The starting design was an antibody Fv modelled against the ferredoxin subunit of a non-heme iron oxygenase, sitting mainly over two loops of the target. All structures and effects on binding described here came from computational prediction, and none was measured.

Target sequence: MAIAEHTIQFLCPTSEVTPDCPKRVELADHPPLAIFNLNGEFHVTDDTCTHGEASLCDGEIVGDVVECPFHQGAFDIRTGEAVGAPCVVNLKTYPVVIENGIVGIRLGQ

Starting Fv: VH: QVQLQQSGPELVKPGASVKMSCKASGYNVLYSMMGWVKQRTGQGLEWIGEISFLYGLTYYNEKFKDKATLTADKSSNTAYMQLSSLTSEDSAVYFCARWVMVGKQFRSYWGQGTTVTVSS VL: DIELTQSPASLSASVGETVTITCRASGNIRNRLAWYQQKQGKSPQLLVYKASNLKDGVPSRFSGSGSGTQYSLKINSLQPEDFGSYYCQHYYRGPYWTFGGGTKLEIK

Predicted complex (target, then binder):
């Protein structure tokens, strides 16, 4: 039995996340998540900016980078790397699994 | 409803230190910052710095980095500021403040202020 | 570090007048500017955010405007409860936020 299939948390259909419209997902007992669609490739991060209290789903996306709507801090969506001041703490990312058109992640990884 | 409750007034001697608190309620503090602002009587507002509850990451106005020390205790939802080597210049009201973006709306919440009086 | 220069430092006006307070940033802050009112003995209260957005519950006689480095707060038809101090604050690309020096508005 693959250990990953016991830890997969499904989030939403792929159709709900377009390149210009990231999706915020709330989970019980976990910080909210952001789902990004970068040219058909899905990426999941924590939704809360690591500097200021703001949702990255409300941020501006330029290429592979999301800018926090509050202070213009920035993160690489694929890696979570803080790439623009004032953000210095990297954004947590989650391995993505796509099953039957549904975006999921491996929690605990 | 968001509330920021600050500790009571402090009367202290020159050269001493003082530590004040700001207890947050009505929201999840884990992903928030707590800012601190100084106001001397009859004078303007000065941003001192801010601290992240989750990461413990601090940002200081350069003017205050050798004066103020910010800490936070996420288990008690309380942020602290310690002022060291007090002089009469440190007599002021000190506010804690939370700035947040909810959707596209900027919001600010302020504590009631802690008055520090430095006297010989 | 971006500094804010607020003017005038003080202003006397009569009830019913229109007043304008200005805030100049030393660099472009992309409309990340807030205005606060502070009554004596009280904590500041937000009036305007993102240069021109009025906070819910703030009377419509208040308005903010500007872009780039030049911003203004306008109060139409001044009321007795409007006297107090006003501050601009930027929140662009922190971590170092500053307040303008403040404007004390006195009702004549």
């Amino acid at each position: 039995m693959a250990i990953a299939e016991h830890t997969i948390q499904f989030l939403c259909p792929t159709s709900e996340v377009t390149p210009d419209c990231p999706k915020r997902v709330e989970l019980a007992d976990h910080p909210p998540l952001a789902i990004f669609n970068l040219n058909g490739e899905f990426h999941v991060t924590d939704d809360t900016c690591t500097h200021g209290e703001a949702s990255l789903c409300d941020g501006e996306i330029v290429g592979d980078v999301v800018e926090c709507p509050f202070h213009q801090g920035a993160f690489d969506i694929r890696t979570g790397e803080a790439v623009g001041a004032p953000c210095v703490v990297n954004l947590k990312t989650y391995p993505v699994v796509i099953e039957n058109g549904i975006v999921g992640i491996r929690l605990g990884q | 409803q968001v509330q920021l409750q600050q500790s009571g007034p402090e009367l202290v001697k020159p050269g001493a230190s003082v530590k004040m608190s700001c207890k947050a309620s009505g929201y999840n503090v884990l992903y928030s910052m707590m800012g601190w602002v100084k106001q001397r009587t009859g004078q303007g507002l000065e941003w001192i710095g801010e601290i992240s509850f989750l990461y413990g990451l601090t940002y200081y106005n350069e003017k205050f980095k050798d004066k103020a020390t910010l800490t936070a205790d996420k288990s008690s939802n309380t942020a602290y500021m310690q002022l060291s080597s007090l002089t009469s210049e440190d007599s002021a009201v000190y506010f804690c403040a939370r700035w947040v973006m909810v959707g596209k709306q900027f919001r600010s919440y302020w504590g009631q202020g802690t008055t520090v009086t430095v006297s010989s | 570090d971006i500094e804010l220069t607020q003017s005038p430092a003080s202003l006397s006006a009569s009830v019913g007048e229109t007043v304008t307070i200005t805030c100049r940033a030393s660099g472009n802050i992309r409309n990340r500017l807030a205005w606060y009112q502070q009554k004596q003995g009280k904590s500041p209260q937000l009036l305007v955010y993102k240069a021109s957005n009025l906070k819910d519950g703030v009377p419509s006689r208040f308005s903010g405007s500007g872009s780039g480095t030049q911003y203004s707060l306008k109060i139409n038809s001044l009321q007795p409860e409007d006297f107090g101090s006003y501050y601009c604050q930027h929140y662009y690309r922190g971590p170092y936020w500053t307040f303008g020096g403040g404007t004390k508005l006195e009702i004549k």

Binder residues carry H: or L: for the heavy or light chain and are numbered sequentially along each, while target residues have no prefix.

On one loop, His51 was surrounded by H:Met33, H:Tyr59 and a hydrogen-bonding H:Glu50, and Glu53 formed a salt bridge with H:Arg98. On the other, Phe70 lay against H:Trp99, H:Met101, H:Phe106 and L:Tyr91, with the light chain also covering His71 and Gln72. Each step was made on, and compared with, the best design so far, called the template.

## Step 1

With H:Tyr31→Glu/H:Arg98→His, predicted affinity decreased. The tyrosine had rested against Pro31 and Thr48, and the arginine had paired with Glu53. The variant could not be placed reliably, so its contacts were unknown. Histidine is shorter than arginine and mostly uncharged, so a lost salt bridge was plausible, though either substitution could have been responsible.

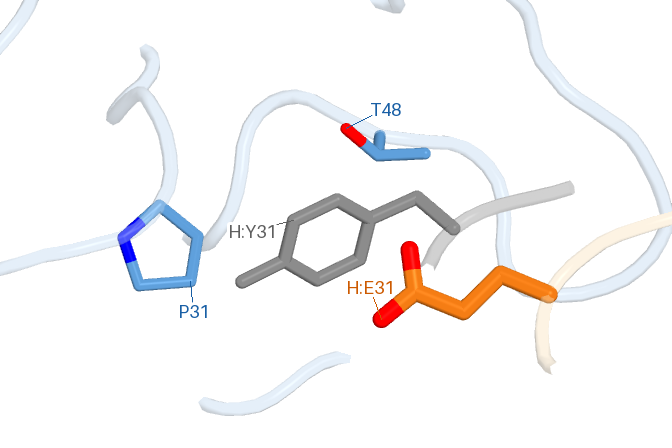
H:Tyr31→Glu near Pro31 and Thr48, with the old side chain gray, the new one orange and target residues blue. The close-ups each come from a single predicted structure, whose polar contacts are dashed; only those that persist from model to model count as bonds in the text.

## Step 2

H:Ser32→Trp had a negative predicted effect. This CDR-H1 serine had only grazed Glu53, and no dependable binding geometry emerged with tryptophan. A large indole may not have fitted so close to the acid.

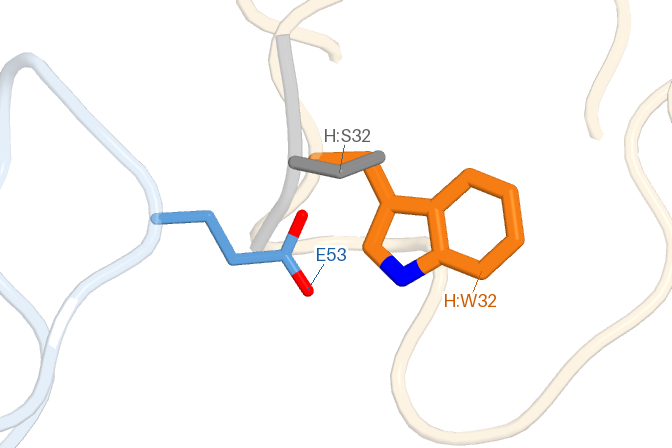
H:Ser32→Trp beside Glu53.

## Step 3

Predicted affinity fell with H:Met33→Arg/H:Arg98→Leu. The methionine had contacted His51, and leucine could not replace the charge that had met Glu53. A new arginine in CDR-H1 apparently did not compensate, but the modelled complex was too uncertain to say why.

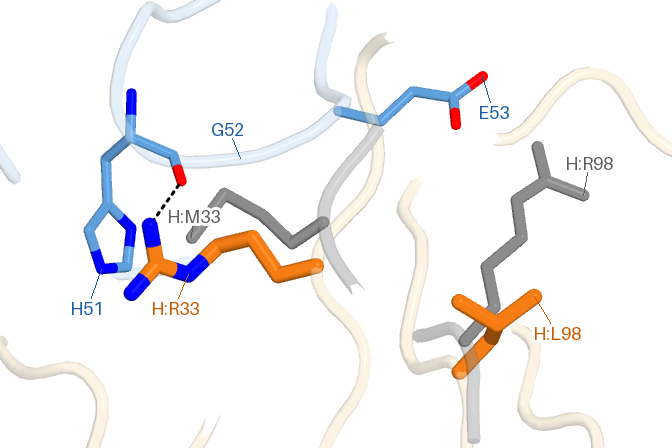
H:Met33→Arg/H:Arg98→Leu with His51, Gly52 and Glu53.

## Step 4

The predicted effect of H:Tyr31→Arg/L:Tyr91→Arg was negative. Aromatic rings against Pro31 and Phe70 both gave way to flexible, charged side chains. These may have suited such nonpolar partners poorly, although no reliable structure was obtained to separate their effects.

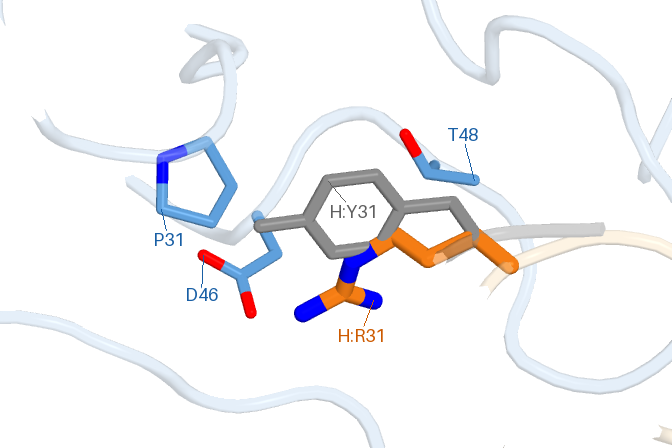
H:Tyr31→Arg near Pro31, Asp46 and Thr48.

## Step 5

L:Tyr92→Pro lowered predicted affinity. The tyrosine had leaned on Gln72, and without it the binding orientation was uncertain. Proline both removes the aromatic ring and restricts the backbone, so it may have distorted CDR-L3.

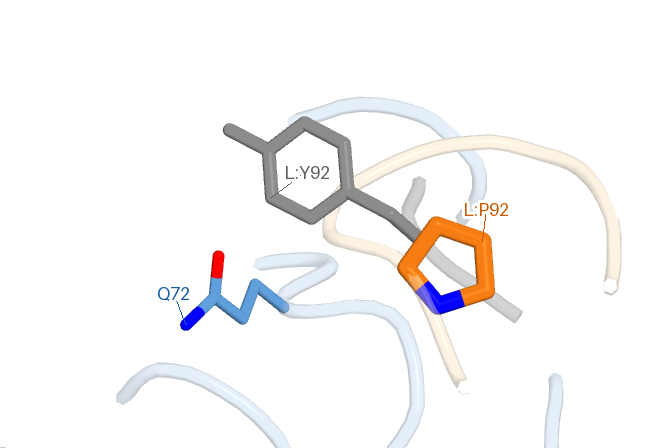
L:Tyr92→Pro beside Gln72.

## Step 6

For H:Tyr31→Trp/L:Arg32→Lys, the predicted effect was negative. The ring over Pro31 and Thr48 grew, while the basic residue against Gln72 shortened and lost its guanidinium group. Both changes were chemically conservative, and the poorly defined complex offered no explanation.

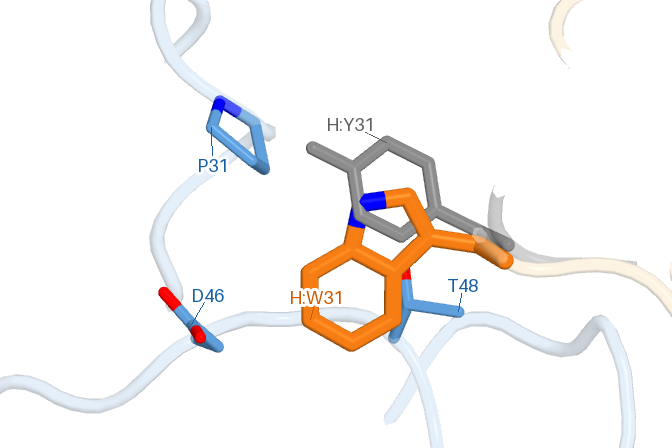
H:Tyr31→Trp near Pro31, Asp46 and Thr48.

## Step 7

H:Tyr31→Trp/H:Ser32→Asp decreased predicted affinity. An aspartate replacing the serine beside Glu53 could have brought like charges together. That remained an inference, since the tryptophan came with it and the variant found no convincing placement.

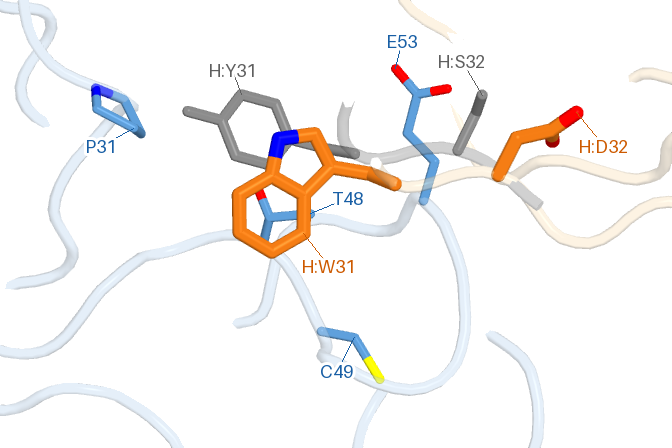
H:Tyr31→Trp/H:Ser32→Asp with Pro31, Thr48, Cys49 and Glu53.

## Step 8

H:Leu54→Arg increased predicted affinity, and the variant became the template. The CDR-H2 leucine had made no consistent contact with the target, whereas the arginine just reached Asp46. The touch was light, but a positive charge near this acid probably added attraction without sacrificing an existing contact.

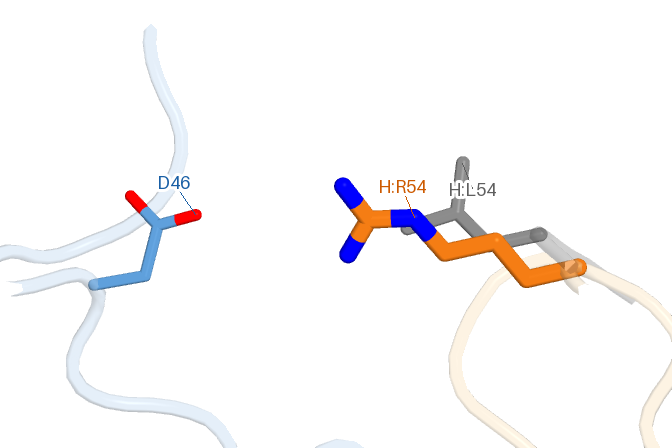
H:Leu54→Arg with Asp46.

## Step 9

With L:Tyr91→Pro, predicted affinity decreased sharply. The tyrosine had formed part of the surface around Phe70, and the new complex could not be modelled with confidence. Beyond removing the ring, proline eliminates the backbone NH and may have reshaped CDR-L3 where it approached Phe70 and His71.

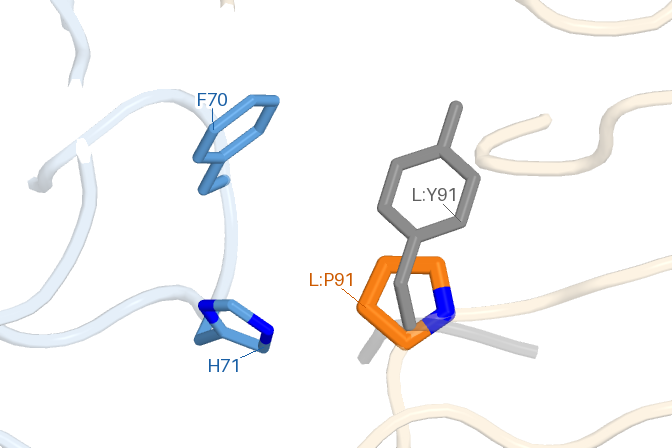
L:Tyr91→Pro beside Phe70 and His71.

## Step 10

H:Tyr55→Glu/L:Tyr91→Phe had a large negative predicted effect. The heavy-chain tyrosine had covered Thr50 and Val89, a largely nonpolar patch with little to offer a carboxylate. The light-chain substitution removed only a hydroxyl near Phe70, making the glutamate the likelier cause, though no trustworthy structure confirmed it.

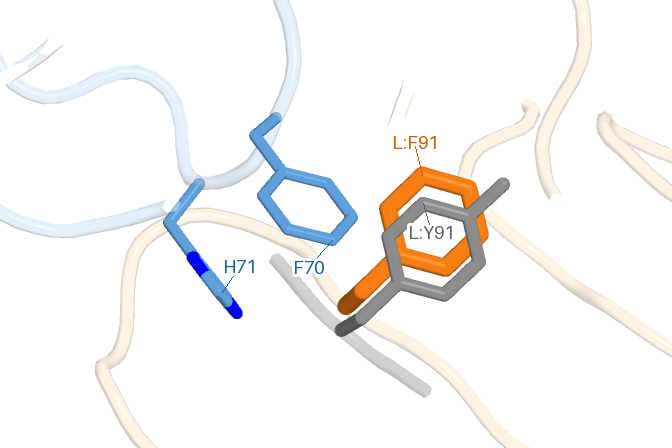
L:Tyr91→Phe with Phe70 and His71.

## Step 11

The predicted effect of H:Trp99→Ile was negative. Isoleucine still contacted Phe70, and CDR-H3 gained contacts with Ser55, Asp58 and Pro69. However, H:Met101 left Ala54, L:Trp97 left His71, and L:Arg32 lost a hydrogen bond to Gln72. The broad indole may have supported the surrounding interface in a way the smaller side chain could not.

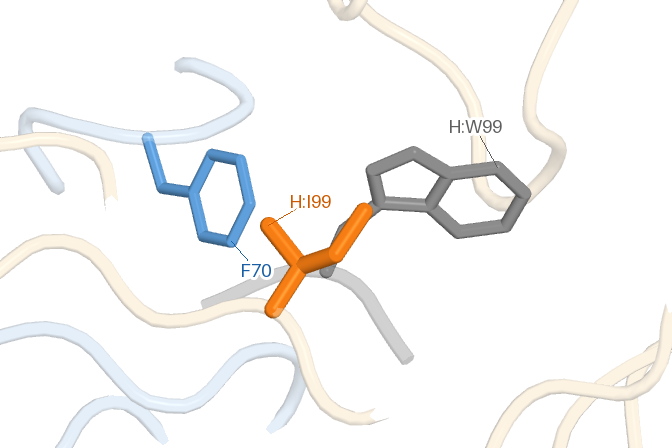
H:Trp99→Ile against Phe70.

## Step 12

Predicted affinity dropped with H:Met33→Phe/H:Val100→Leu. The original residues had touched His51 and Glu53, respectively. Bulkier nonpolar groups at both sites may have crowded this polar loop, but the variant's placement was unresolved and neither substitution could be singled out.

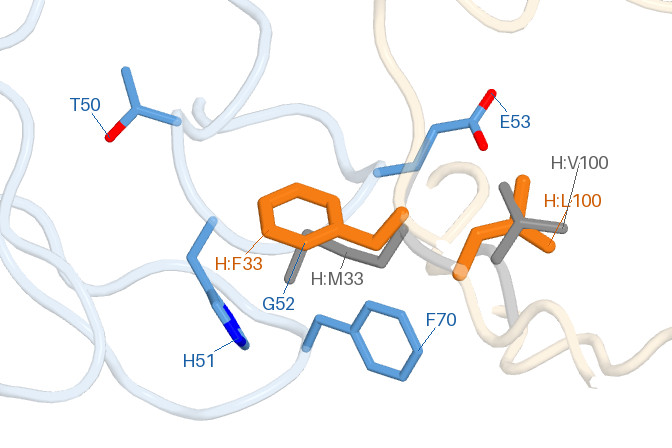
H:Met33→Phe/H:Val100→Leu, laid onto the template's pose, with Thr50, His51, Gly52, Glu53 and Phe70.

## Step 13

H:Met33→Tyr/L:Arg93→Glu produced a large increase in predicted affinity, and both substitutions were carried forward. Where methionine had only touched His51, tyrosine lay against His51 and Gly52 and hydrogen-bonded to the backbone of Thr50 and His51. H:Met101 also gained a backbone hydrogen bond with Ser55 and contacts with Asp58 and Pro69.

The glutamate merely brushed His71 and Gln72, giving up the arginine's backbone bond and side-chain contact, and L:Arg32 lost its hydrogen bond to Gln72. Although the tyrosine made the more visible contacts, the gain could be assigned only to the pair.

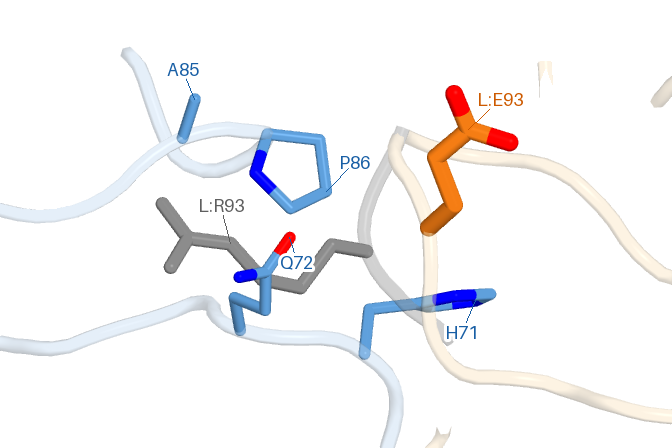
L:Arg93→Glu near His71, Gln72, Ala85 and Pro86.

## Step 14

The predicted effect of H:Glu50→His/H:Gly103→Asn was positive, making this variant the template. The glutamate had hydrogen-bonded to His51, and the histidine now bonded to that residue's backbone. Asparagine kept the main-chain bond to Asp58 that glycine had made.

Elsewhere, H:Arg54 formed a salt bridge with Asp46 and H:Tyr33 extended its contacts to Cys49 and Glu53, while some CDR-L3 backbone bonds to His71 were lost. The pair may have seated the heavy chain better, perhaps helped by removing a negative charge facing an acidic target.

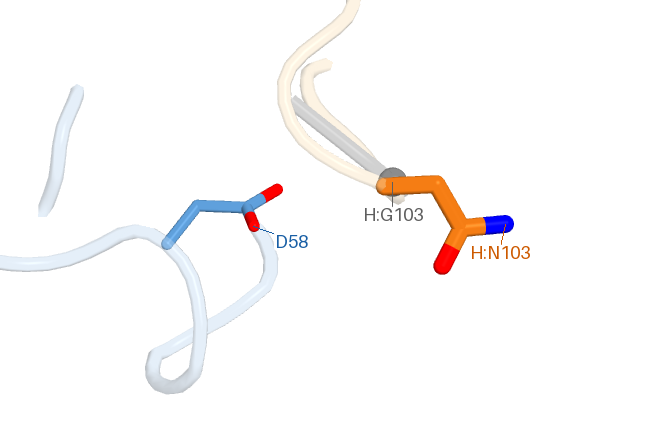
H:Gly103→Asn beside Asp58.

## Step 15

H:Tyr33→Glu left predicted affinity essentially unchanged, and the template was kept. The tyrosine's hydrogen bonds to the backbone from Cys49 to Gly52 disappeared, with glutamate only skimming the loop, and L:Arg32 lost contacts with Cys68 and Pro69. New contacts from H:His50 to His51, and from L:Tyr92 and L:Tyr96 to His71, may have compensated. The tyrosine thus appeared dispensable in this setting.

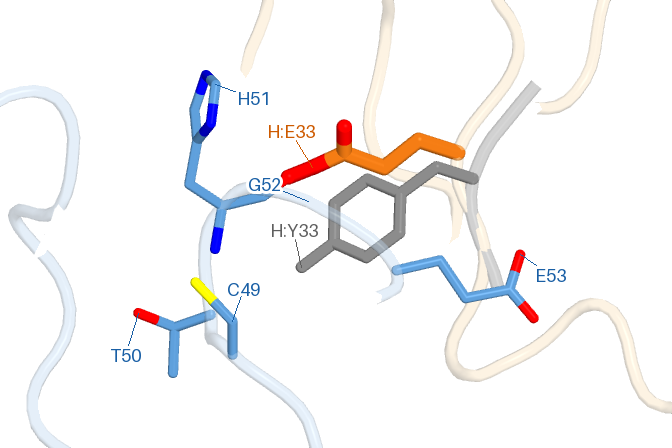
H:Tyr33→Glu along Cys49, Thr50, His51, Gly52 and Glu53.

## Step 16

For H:Tyr31→Trp/L:Tyr91→Asn, the predicted effect was neutral, and neither was retained. Tryptophan widened the contact at Pro31 to include His30 and Pro32. Asparagine scarcely reached Phe70 and His71, losing the tyrosine's ring contact and backbone bond. Other contacts shifted too, with H:Leu57 replacing H:Tyr55 against Val89. Gains and losses may have cancelled, and tryptophan at H:31 was evidently tolerable here, despite steps 6 and 7.

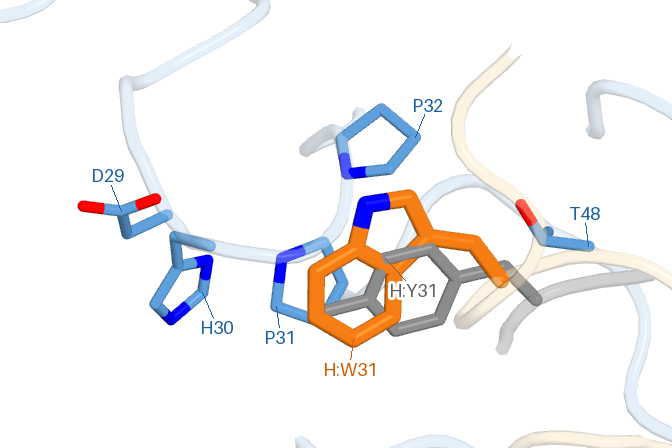
H:Tyr31→Trp with Asp29, His30, Pro31, Pro32 and Thr48.

## Step 17

L:Tyr91→Phe made no appreciable difference to predicted affinity, so the template stood. Phenylalanine preserved the Phe70 contact and the backbone bond with His71, and also lay against His71. The hydroxyl seemed unnecessary, which pointed further toward H:Tyr55→Glu as the problem in step 10, although the template had since changed.

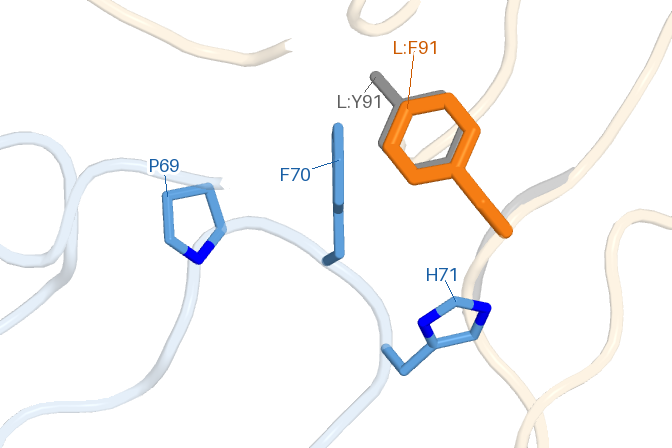
L:Tyr91→Phe with Pro69, Phe70 and His71.

## Step 18

Predicted affinity held about level with H:Tyr33→Asp, which was not adopted. Of the tyrosine's contacts, aspartate kept only a hydrogen bond to the Gly52 backbone. L:Arg32 left Pro69, while H:His50 gained a bond to His51, L:Tyr92 met His71 and L:Glu93 met Gln72. As with glutamate, other residues appeared to make up for the missing ring.

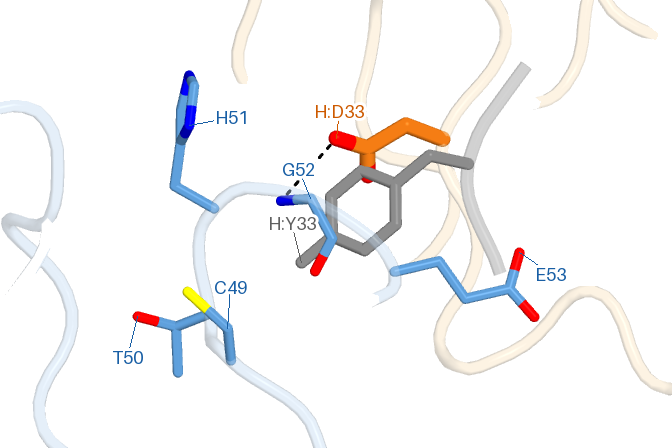
H:Tyr33→Asp along Cys49, Thr50, His51, Gly52 and Glu53.

## The resulting design

The best design came from step 14 and carried H:Met33→Tyr/H:Glu50→His/H:Leu54→Arg/H:Gly103→Asn/L:Arg93→Glu. Its interface was modelled with confidence, and its predicted affinity was far above that of the starting design.

Final Fv: VH: QVQLQQSGPELVKPGASVKMSCKASGYNVLYSYMGWVKQRTGQGLEWIGHISFRYGLTYYNEKFKDKATLTADKSSNTAYMQLSSLTSEDSAVYFCARWVMVNKQFRSYWGQGTTVTVSS VL: DIELTQSPASLSASVGETVTITCRASGNIRNRLAWYQQKQGKSPQLLVYKASNLKDGVPSRFSGSGSGTQYSLKINSLQPEDFGSYYCQHYYEGPYWTFGGGTKLEIK

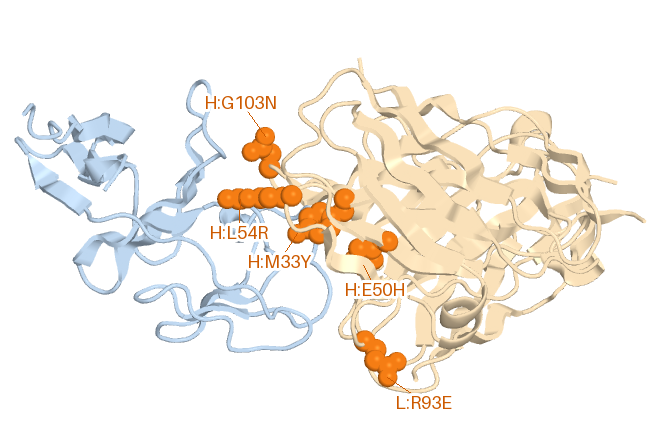
The whole final complex, with the target pale blue, the binder pale orange and the side chains that differ from the start as orange spheres.

## What this target wants

The predictions favored basic side chains opposite the target's acids: H:Arg54 at Asp46, H:Arg98 at Glu53, L:Arg30 at Glu60 and Glu67, and L:Arg32 at Glu67. Only H:Arg54 was tested alone, though both variants lacking H:Arg98 fared worse.

They also favored nonpolar cover for Phe70, supplied by H:Met101, H:Phe106, L:Trp97 and tyrosine or phenylalanine at L:91. Tryptophan was preferred to isoleucine at H:99, and aromatic rings at H:31 and H:55 served Pro31 and the Thr50/Val89 patch.

The target's exposed backbone offered hydrogen bonds to H:Tyr33 and H:His50 around His51, to CDR-H3 at Glu53 and Ser55, and to the light chain around His71. Tyrosine, glutamate and aspartate did about equally well at H:33, so polar character may have mattered more there than the ring. H:Asn103 and L:Glu93 were supported only as members of pairs.

The predictions argued against proline at L:91 or L:92, tryptophan at H:32 and, less certainly, an acid at H:32 or H:55.